# Side-chain edits in a minibinder against LpoB

## The starting interface

The starting design is a helical minibinder of 73 residues, modelled against the penicillin-binding protein activator LpoB from Enterobacterales. All structures and effects described here are computed, and none has been confirmed by experiment.

Target sequence: MPPLPKMRVFNWAASIEPLVDNMLNVNNVVAGSVLLLDSVKNSTNGQLQSAKATEALHQKLASNKKFVLISANQLAAAKKKLGLSENDSLGSRTKAIGLARSAGAQYVLYSDIKGNVKAPTIDIQLMLVETGEILWSGEGVIGH

Starting design: ESEALKVYKYYRRHLEYYRGSVKARRIILEHFRAFVLSELEASGVLSKEDLRIYKYALRRIERELREVAREEA

Predicted starting complex, target first:
């Protein structure tokens, strides 16, 4: 019998800020490069506000100007182009690379929340679309 | 499977398990509503599918909360 749901409030912005600051110091990225910010994935055993996490990443990246972010319209157009391929059972990382390639992005930021929903961690990876190579990876605890 | 669909199924499963308890259903529905409203505040980063699912869920939640309120009276 499942327990009754419990409201959990996390400080997404404060938790992701140091990770994004470290990622923005990567030396092998040309300023102004095009980045697709992928939706934050939830791999925990519970329910988390993954859209809030994605929004926090978006706000931090948009304020910095190192990357040009793929817009919502560009992402929607890319998804239409891949409509036939969205039925593939390939992994989520592979799908994110495919979307980024279709959208014309050079990089994708792939993020996954892991562990127990009571004390989750976020794993953030910067990937080169051309090769699928992980150029930077970081992990942090999501605080309250 | 989309994140919104996973969330929707999670709360529907809980509501089914507790269908015999008006108090439990209210707790689950209020939590579900708070979760959905929180995600909708970030609607700009939601996919079209997730947005559609959360909007549908909110309408259903509000209807079911009115049903619960009638059962409590």
């Amino acid at each position: 019998m499942p327990p009754l749901p419990k409201m959990r409030v996390f400080n997404w912005a404060a938790s992701i800020e140091p990770l994004v600051d470290n990622m923005l110091n990567v030396n092998n990225v040309v300023a102004g490069s095009v980045l697709l910010l992928d939706s934050v994935k939830n791999s925990t055993n519970g329910q988390l506000q993954s859209a809030k996490a994605t929004e926090a990443l978006h706000q931090k990246l948009a304020s910095n100007k190192k990357f040009v972010l793929i817009s919502a319209n560009q992402l929607a157009a890319a998804k239409k182009k891949l409509g036939l391929s969205e039925n593939d059972s390939l992994g989520s990382r592979t799908k994110a690379i495919g979307l980024a390639r279709s959208a014309g992005a050079q990089y994708v930021l792939y993020s996954d929340i892991k562990g127990n929903v009571k004390a989750p961690t976020i794993d953030i990876q910067l990937m080169l679309v051309e090769t699928g190579e992980i150029l930077w990876s970081g992990e942090g605890v999501i605080g309250h | 499977e989309s994140e919104a669909l996973k969330v929707y199924k999670y709360y529907r499963r809980h509501l089914e398990y507790y269908r015999g308890s008006v108090k439990a259903r209210r707790i689950i529905l209020e939590h579900f509503r708070a979760f959905v409203l929180s995600e909708l505040e970030a609607s700009g980063v939601l996919s079209k599918e997730d947005l559609r699912i959360y909007k549908y869920a909110l309408r259903r939640i509000e209807r079911e909360l009115r049903e619960v309120a009638r059962e409590e009276a």

Binder helix 1 lies along the target's proline-rich N-terminal loop, where its Tyr11, His14, Tyr17 and Tyr18 cover target Met1 to Pro5. Helix 2 continues from that loop, with binder Phe35 against target Gln47 to Gln49, and binder Glu39, Ala42 and Val45 against the target helix that begins at Ser50. Each variant is built on and compared with the reference, the best design up to that point.

## Helix 2 and the target surface from Met7 to Glu55

The first variant is S38G/E39Y. Binder Ser38 only grazes target Gln49 and Lys52, while Glu39 rests on target Gln49 and Ala51 and hydrogen-bonds to the backbone of Ser50, Ala51 and Lys52. In silico, the pair should sharply lower affinity, and no reliable binding pose emerges. A carboxylate suits the exposed backbone NH groups at the start of a helix, so its loss is a plausible cause, although glycine may also destabilize helix 2.

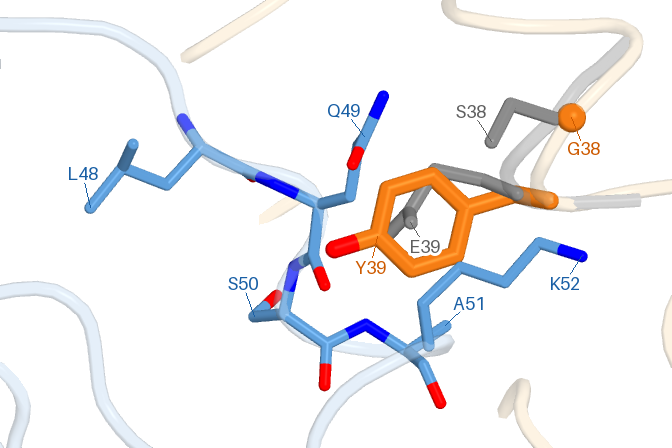
S38G/E39Y is laid onto the earlier design's pose near target Leu48 to Lys52, with old side chains in gray, new ones in orange and target residues in blue. Only one of the repeated predictions is pictured each time, with dashes for its possible hydrogen bonds; a bond that most other predictions lack is treated as absent in the text.

A42G removes the binder methyl group that sits against target Ala51 and Glu55. The edit is predicted to render the binder far less potent at binding the target. The variant cannot be placed with confidence, perhaps because glycine gives up both a close fit and helix stability.

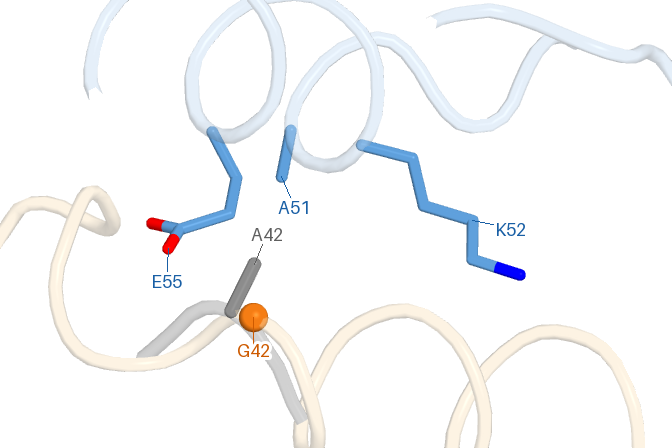
A42G is shown with target Ala51, Lys52 and Glu55.

A34G makes the same substitution at binder Ala34, which touches target Met7. With this edit, the modelled complex stays about as strong as before. Gly34 has no consistent partner on the target, suggesting that the methyl contact contributes little.

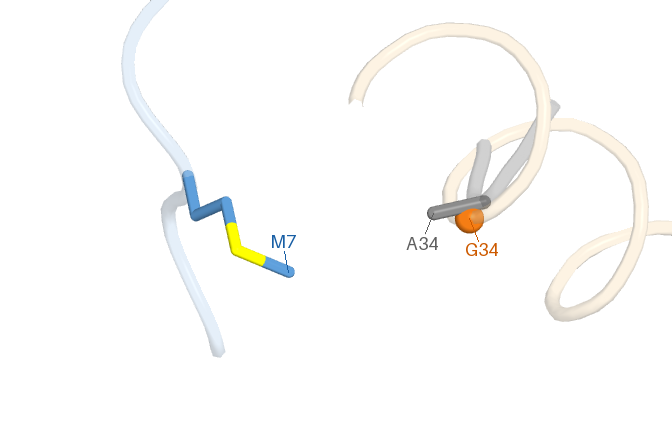
A34G is shown beside target Met7.

A34S instead adds a hydroxyl to the side chain facing target Met7. In silico, it should leave affinity essentially unchanged. Ser34 keeps that contact, and binder Ser38 gains a hydrogen bond to target Gln49 without evident benefit. Position 34 appears to accept small residues interchangeably.

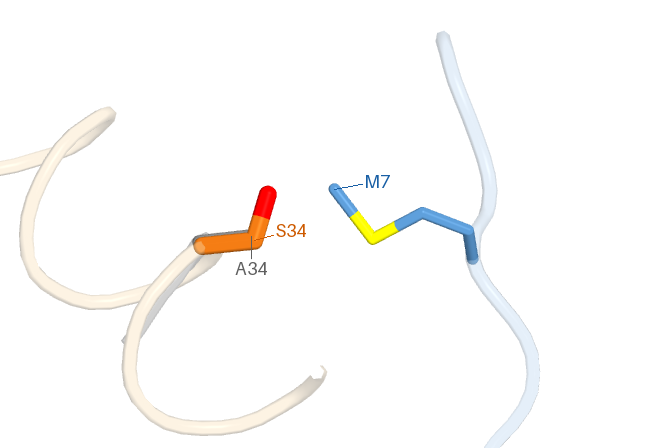
A34S is shown beside target Met7.

E41S shortens binder Glu41, which lies against target Lys52 and forms a salt bridge with it. The edit is predicted to make the binder more potent, and the variant becomes the reference. Ser41 hydrogen-bonds to the same lysine, and binder Tyr10 gains contact with target Pro5. An exposed salt bridge often yields little net energy, so a short polar residue may hold the lysine at a lower cost in flexibility.

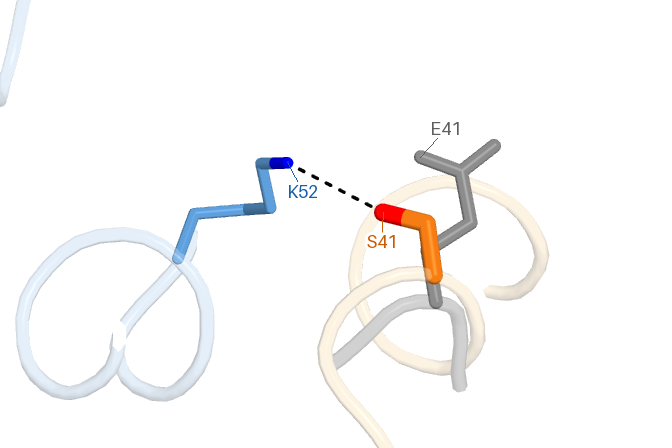
E41S is shown with target Lys52.

E39I puts a branched hydrocarbon in place of the binder carboxylate that bonds to the backbone of target Ser50 to Lys52. Owing to this edit, the predicted complex weakens greatly. Ile39 still touches target Gln49 and Ala51 but cannot accept hydrogen bonds, probably leaving the end of the helix unsatisfied with too little in return. Contacts also shift elsewhere: binder Tyr10 leaves target Pro5, and binder His31 bonds to the backbone of target Lys6 and Met7 instead of Pro5.

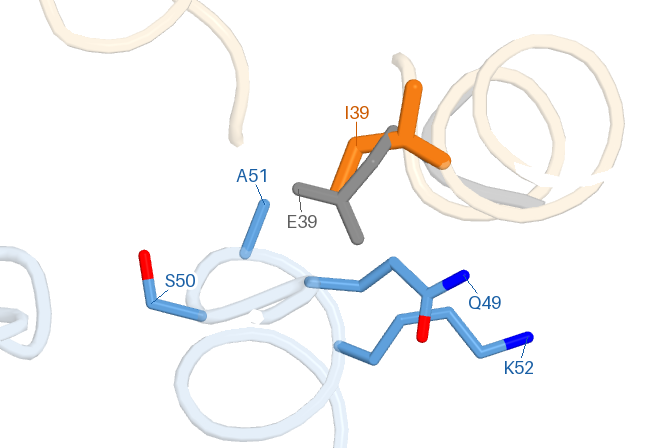
E39I is shown with target Gln49, Ser50, Ala51 and Lys52.

## The face shared by helices 1 and 2

V7N introduces an amide at binder Val7, which only brushes target Gln47. In silico, the edit should not appreciably alter affinity. Asn7 hydrogen-bonds to that glutamine and binder His31 engages target Met7, while binder Glu3 loses its bond to target Asn42. These changes may offset one another, or each may be minor.

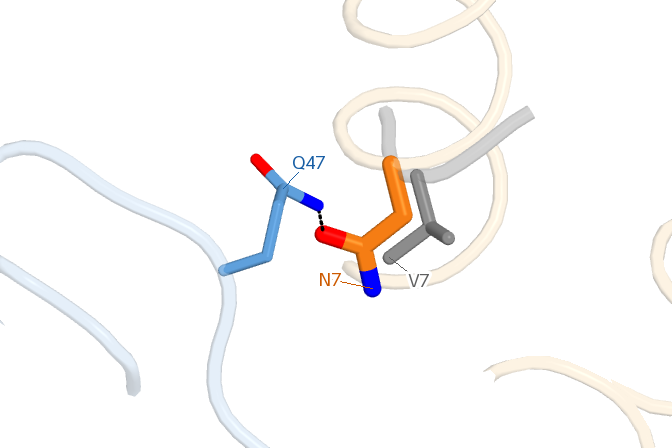
V7N is shown with target Gln47.

S38F enlarges binder Ser38, which has marginal contact with target Gln49 and Lys52. The edit is expected to render the binder much less potent. Phe38 lies against target Met7 and Gln49, so the added contacts do not explain the loss. One possibility is that the ring is too bulky for the space between the chains.

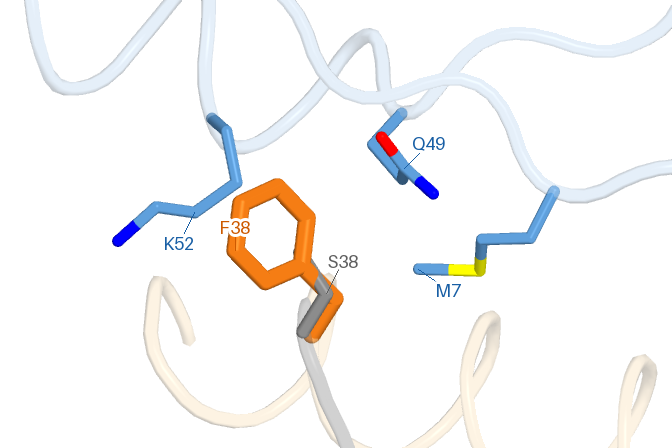
S38F is shown with target Met7, Gln49 and Lys52.

Y18K replaces binder Tyr18, which covers target Met1 and Leu4 and hydrogen-bonds to the backbone of Pro2. Owing to the edit, the modelled complex becomes far weaker. Lys18 scarcely reaches these residues, and a flexible, charged chain is likely a poor substitute for a ring on this nonpolar patch.

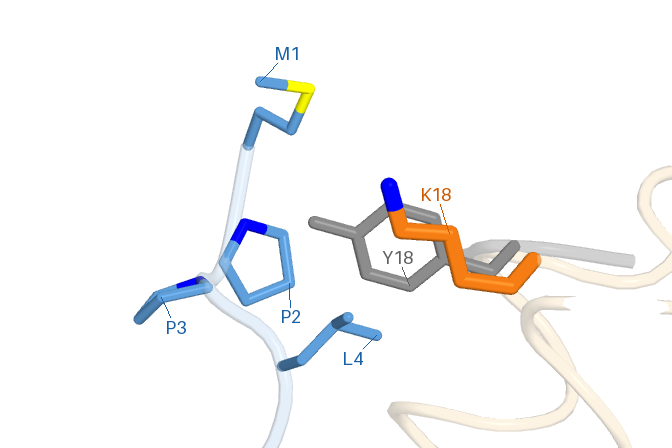
Y18K is shown with target Met1 to Leu4.

A42L adds bulk at binder Ala42, which in the reference touches target Ala51, Lys52 and Glu55. In silico, it should lower affinity substantially. Leu42 keeps those neighbours, but binder Glu39 loses its packing against target Ala51 and its bonds to the backbone of Ser50 and Ala51. Leucine appears to wedge the helices apart.

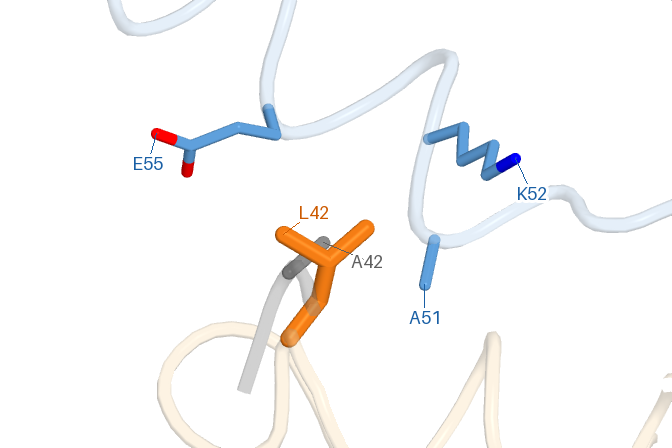
A42L is shown with target Ala51, Lys52 and Glu55.

Y10F removes the hydroxyl from binder Tyr10, which rests on target Pro5 and Gln47. The edit is predicted to leave the binder about as potent as before. Phe10 keeps both contacts, suggesting that the ring is sufficient here.

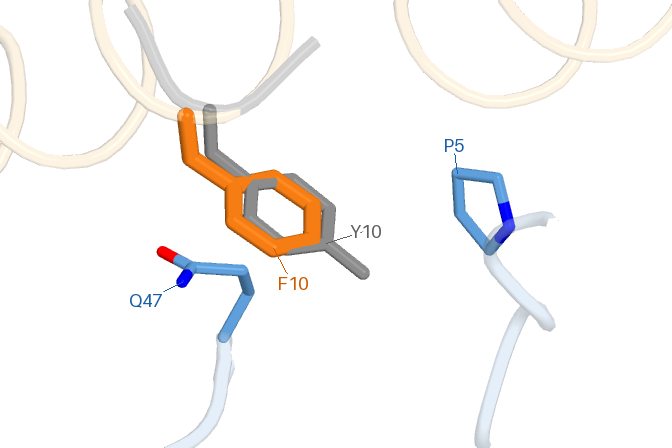
Y10F is shown with target Pro5 and Gln47.

E1R/A42Y reverses the charge of binder Glu1, which has no stable target contact, and puts a ring where Ala42 meets target Ala51, Lys52 and Glu55. With these edits, the computed complex weakens severely. Arg1 remains unengaged and Tyr42 keeps the alanine's neighbours, but binder Ser41 loses its bond to target Lys52. Crowding at position 42 would agree with the leucine result, although the edits are not tested separately.

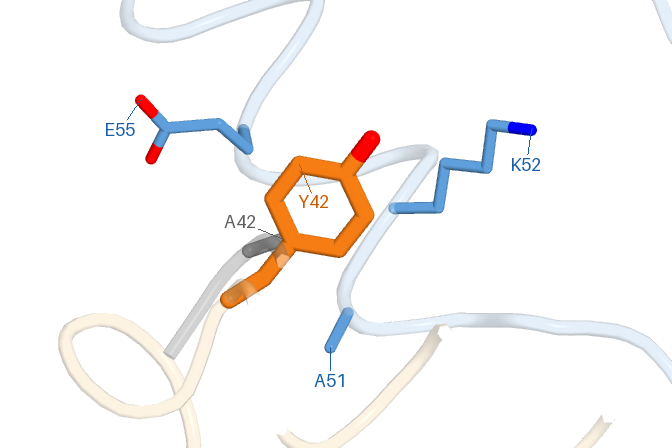
A42Y is shown with target Ala51, Lys52 and Glu55.

## The edges of the interface

E3L replaces binder Glu3, a hydrogen-bond partner of target Asn42. In silico, it should greatly reduce affinity. Leu3 merely skims target Ser50, binder Tyr10 leaves target Pro5, and binder Glu39 loses its bond to the target Lys52 backbone. V7N loses the Asn42 bond without a net penalty, so the cause here may be a wider shift in how the binder sits.

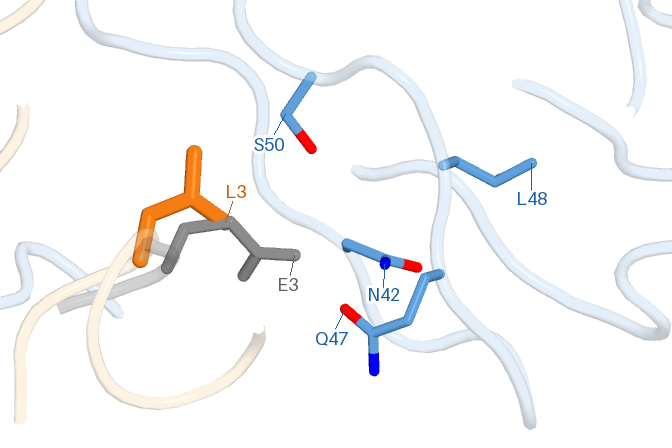
E3L is shown with target Asn42, Gln47, Leu48 and Ser50.

Y17K/E49I changes binder Tyr17, which lies on target Met1 and Pro2, and Glu49 in helix 3, which sits near the similarly charged target Glu86. The pair is predicted to render the binder less potent. Lys17 makes no lasting contact, and Ile49 hardly reaches target Glu86. Binder His14 releases target Pro2 and Pro3, although binder Tyr18 gains contacts with both. Disturbed aromatic packing plausibly outweighs any relief of repulsion, but neither edit is isolated.

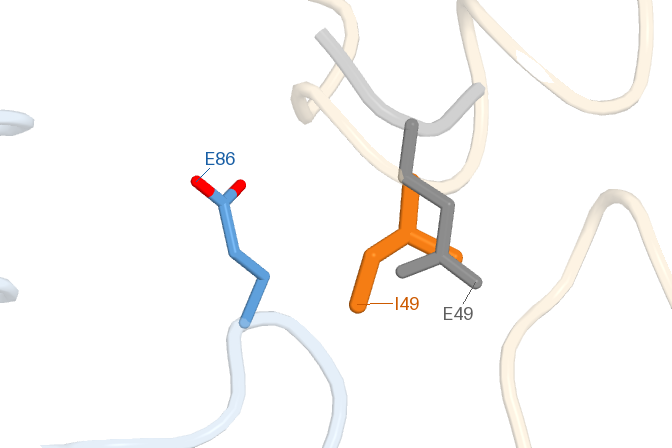
E49I is shown with target Glu86.

L5R/G44A alters binder Leu5 in helix 1 and Gly44 in helix 2, neither of which consistently touches the target. Owing to these edits, the predicted complex strengthens, and both join E41S in the reference. The new residues also lack stable target contacts, so contacts do not explain the gain. Alanine may steady helix 2, and arginine may suit an exposed site better than leucine, but their separate contributions are unknown.

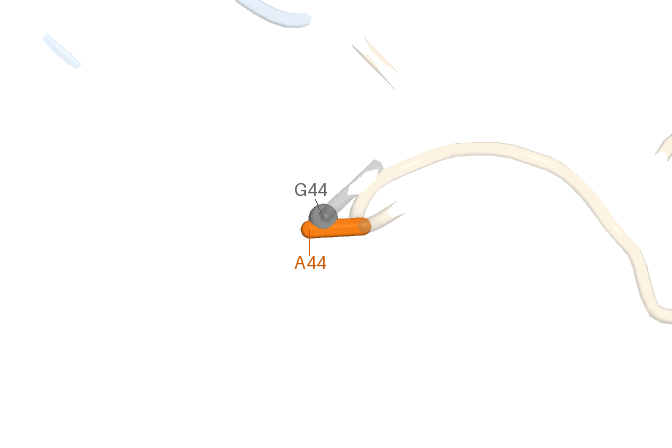
G44A is shown with no target residue close enough to be drawn.

K6Q removes the charge of binder Lys6, which lightly touches target Asn42. In silico, the edit should lower affinity. Gln6 grazes target Gln47, and binder Glu3 loses both its hydrogen bond and its packing with target Asn42. The lysine, about one helical turn from Glu3, may help to orient it.

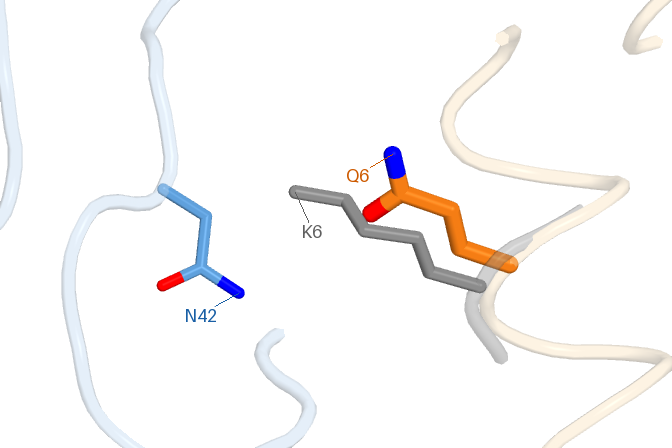
K6Q is shown with target Asn42.

## Helix 2 from the target's N-terminal loop to His58

H31D replaces binder His31, which touches target Pro5 and Lys6 and hydrogen-bonds to the Pro5 backbone. The edit is predicted to render the binder more potent and is carried into the reference. Asp31 keeps both neighbours, adds target Met7 and bonds to its backbone. The carboxylate probably accepts a bond from the backbone NH, and the nearby positive charge of target Lys6 may also favor it.

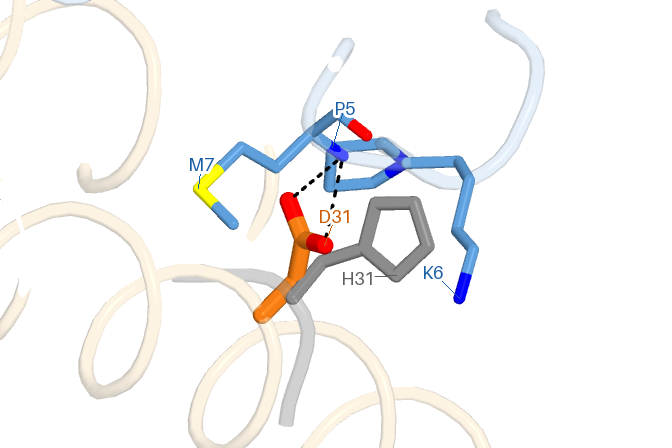
H31D is shown with target Pro5, Lys6 and Met7.

E39T/V45Y changes binder Glu39, which bonds to the backbone of target Ser50 to Lys52, and binder Val45, which rests on target Ala51, Thr54 and Glu55. With both edits, the modelled complex stays about as strong as before, and the reference is retained. Thr39 bonds to target Gln49 instead, while Tyr45 keeps the valine's contacts and adds packing and a hydrogen bond with target His58. Binder Glu3 switches from target Asn42 to Ser50, and binder Ser38 bonds to target Lys52. These gains may compensate for the lost glutamate contacts, though neither edit can be judged alone.

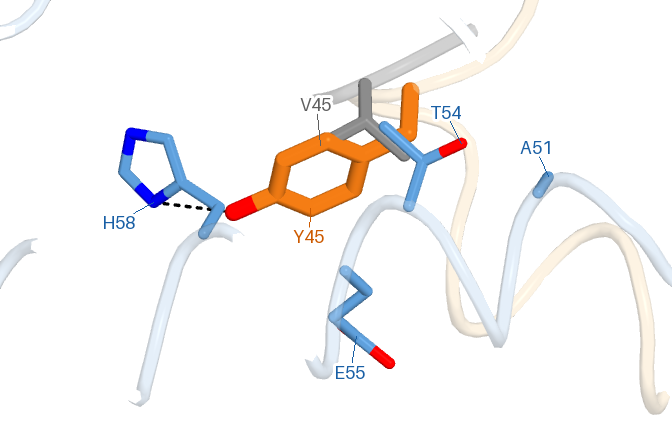
V45Y is shown with target Ala51, Thr54, Glu55 and His58.

## The whole interface

The best design overall carries L5R/H31D/E41S/G44A. It is predicted to bind far better than the starting design, with a confidently modelled interface.

Final design: ESEARKVYKYYRRHLEYYRGSVKARRIILEDFRAFVLSELSASAVLSKEDLRIYKYALRRIERELREVAREEA

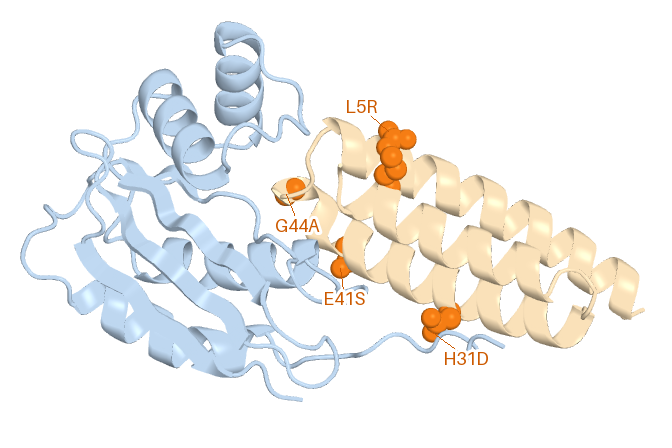
The final complex is shown with the target in pale blue, the binder in pale orange and the side chains that differ from the start as orange spheres.

Along the target's N-terminal loop, the predictions favor rings and nonpolar side chains, supported by hydrogen bonds to the target backbone. Binder Tyr18 has the clearest support, position 10 accepts tyrosine or phenylalanine, and position 31 does better with aspartate than histidine. Binder Tyr11, His14, Tyr17, Ile27, Ile28 and Phe35 complete this surface, although none is varied alone.

At the target helix, the predictions favor alanine at binder position 42, serine at 41 and a small residue such as serine at 38. Binder Glu39 suits the start of that helix, and its only tolerated replacement is threonine accompanied by Tyr45. At the edges, they favor keeping binder Glu3 and Lys6 and adopting Arg5 and Ala44 together. They argue against glycine or bulk at binder position 42, phenylalanine at 38, aliphatic side chains at 3 or 39, and lysine in place of the tyrosines that cover the target's N terminus.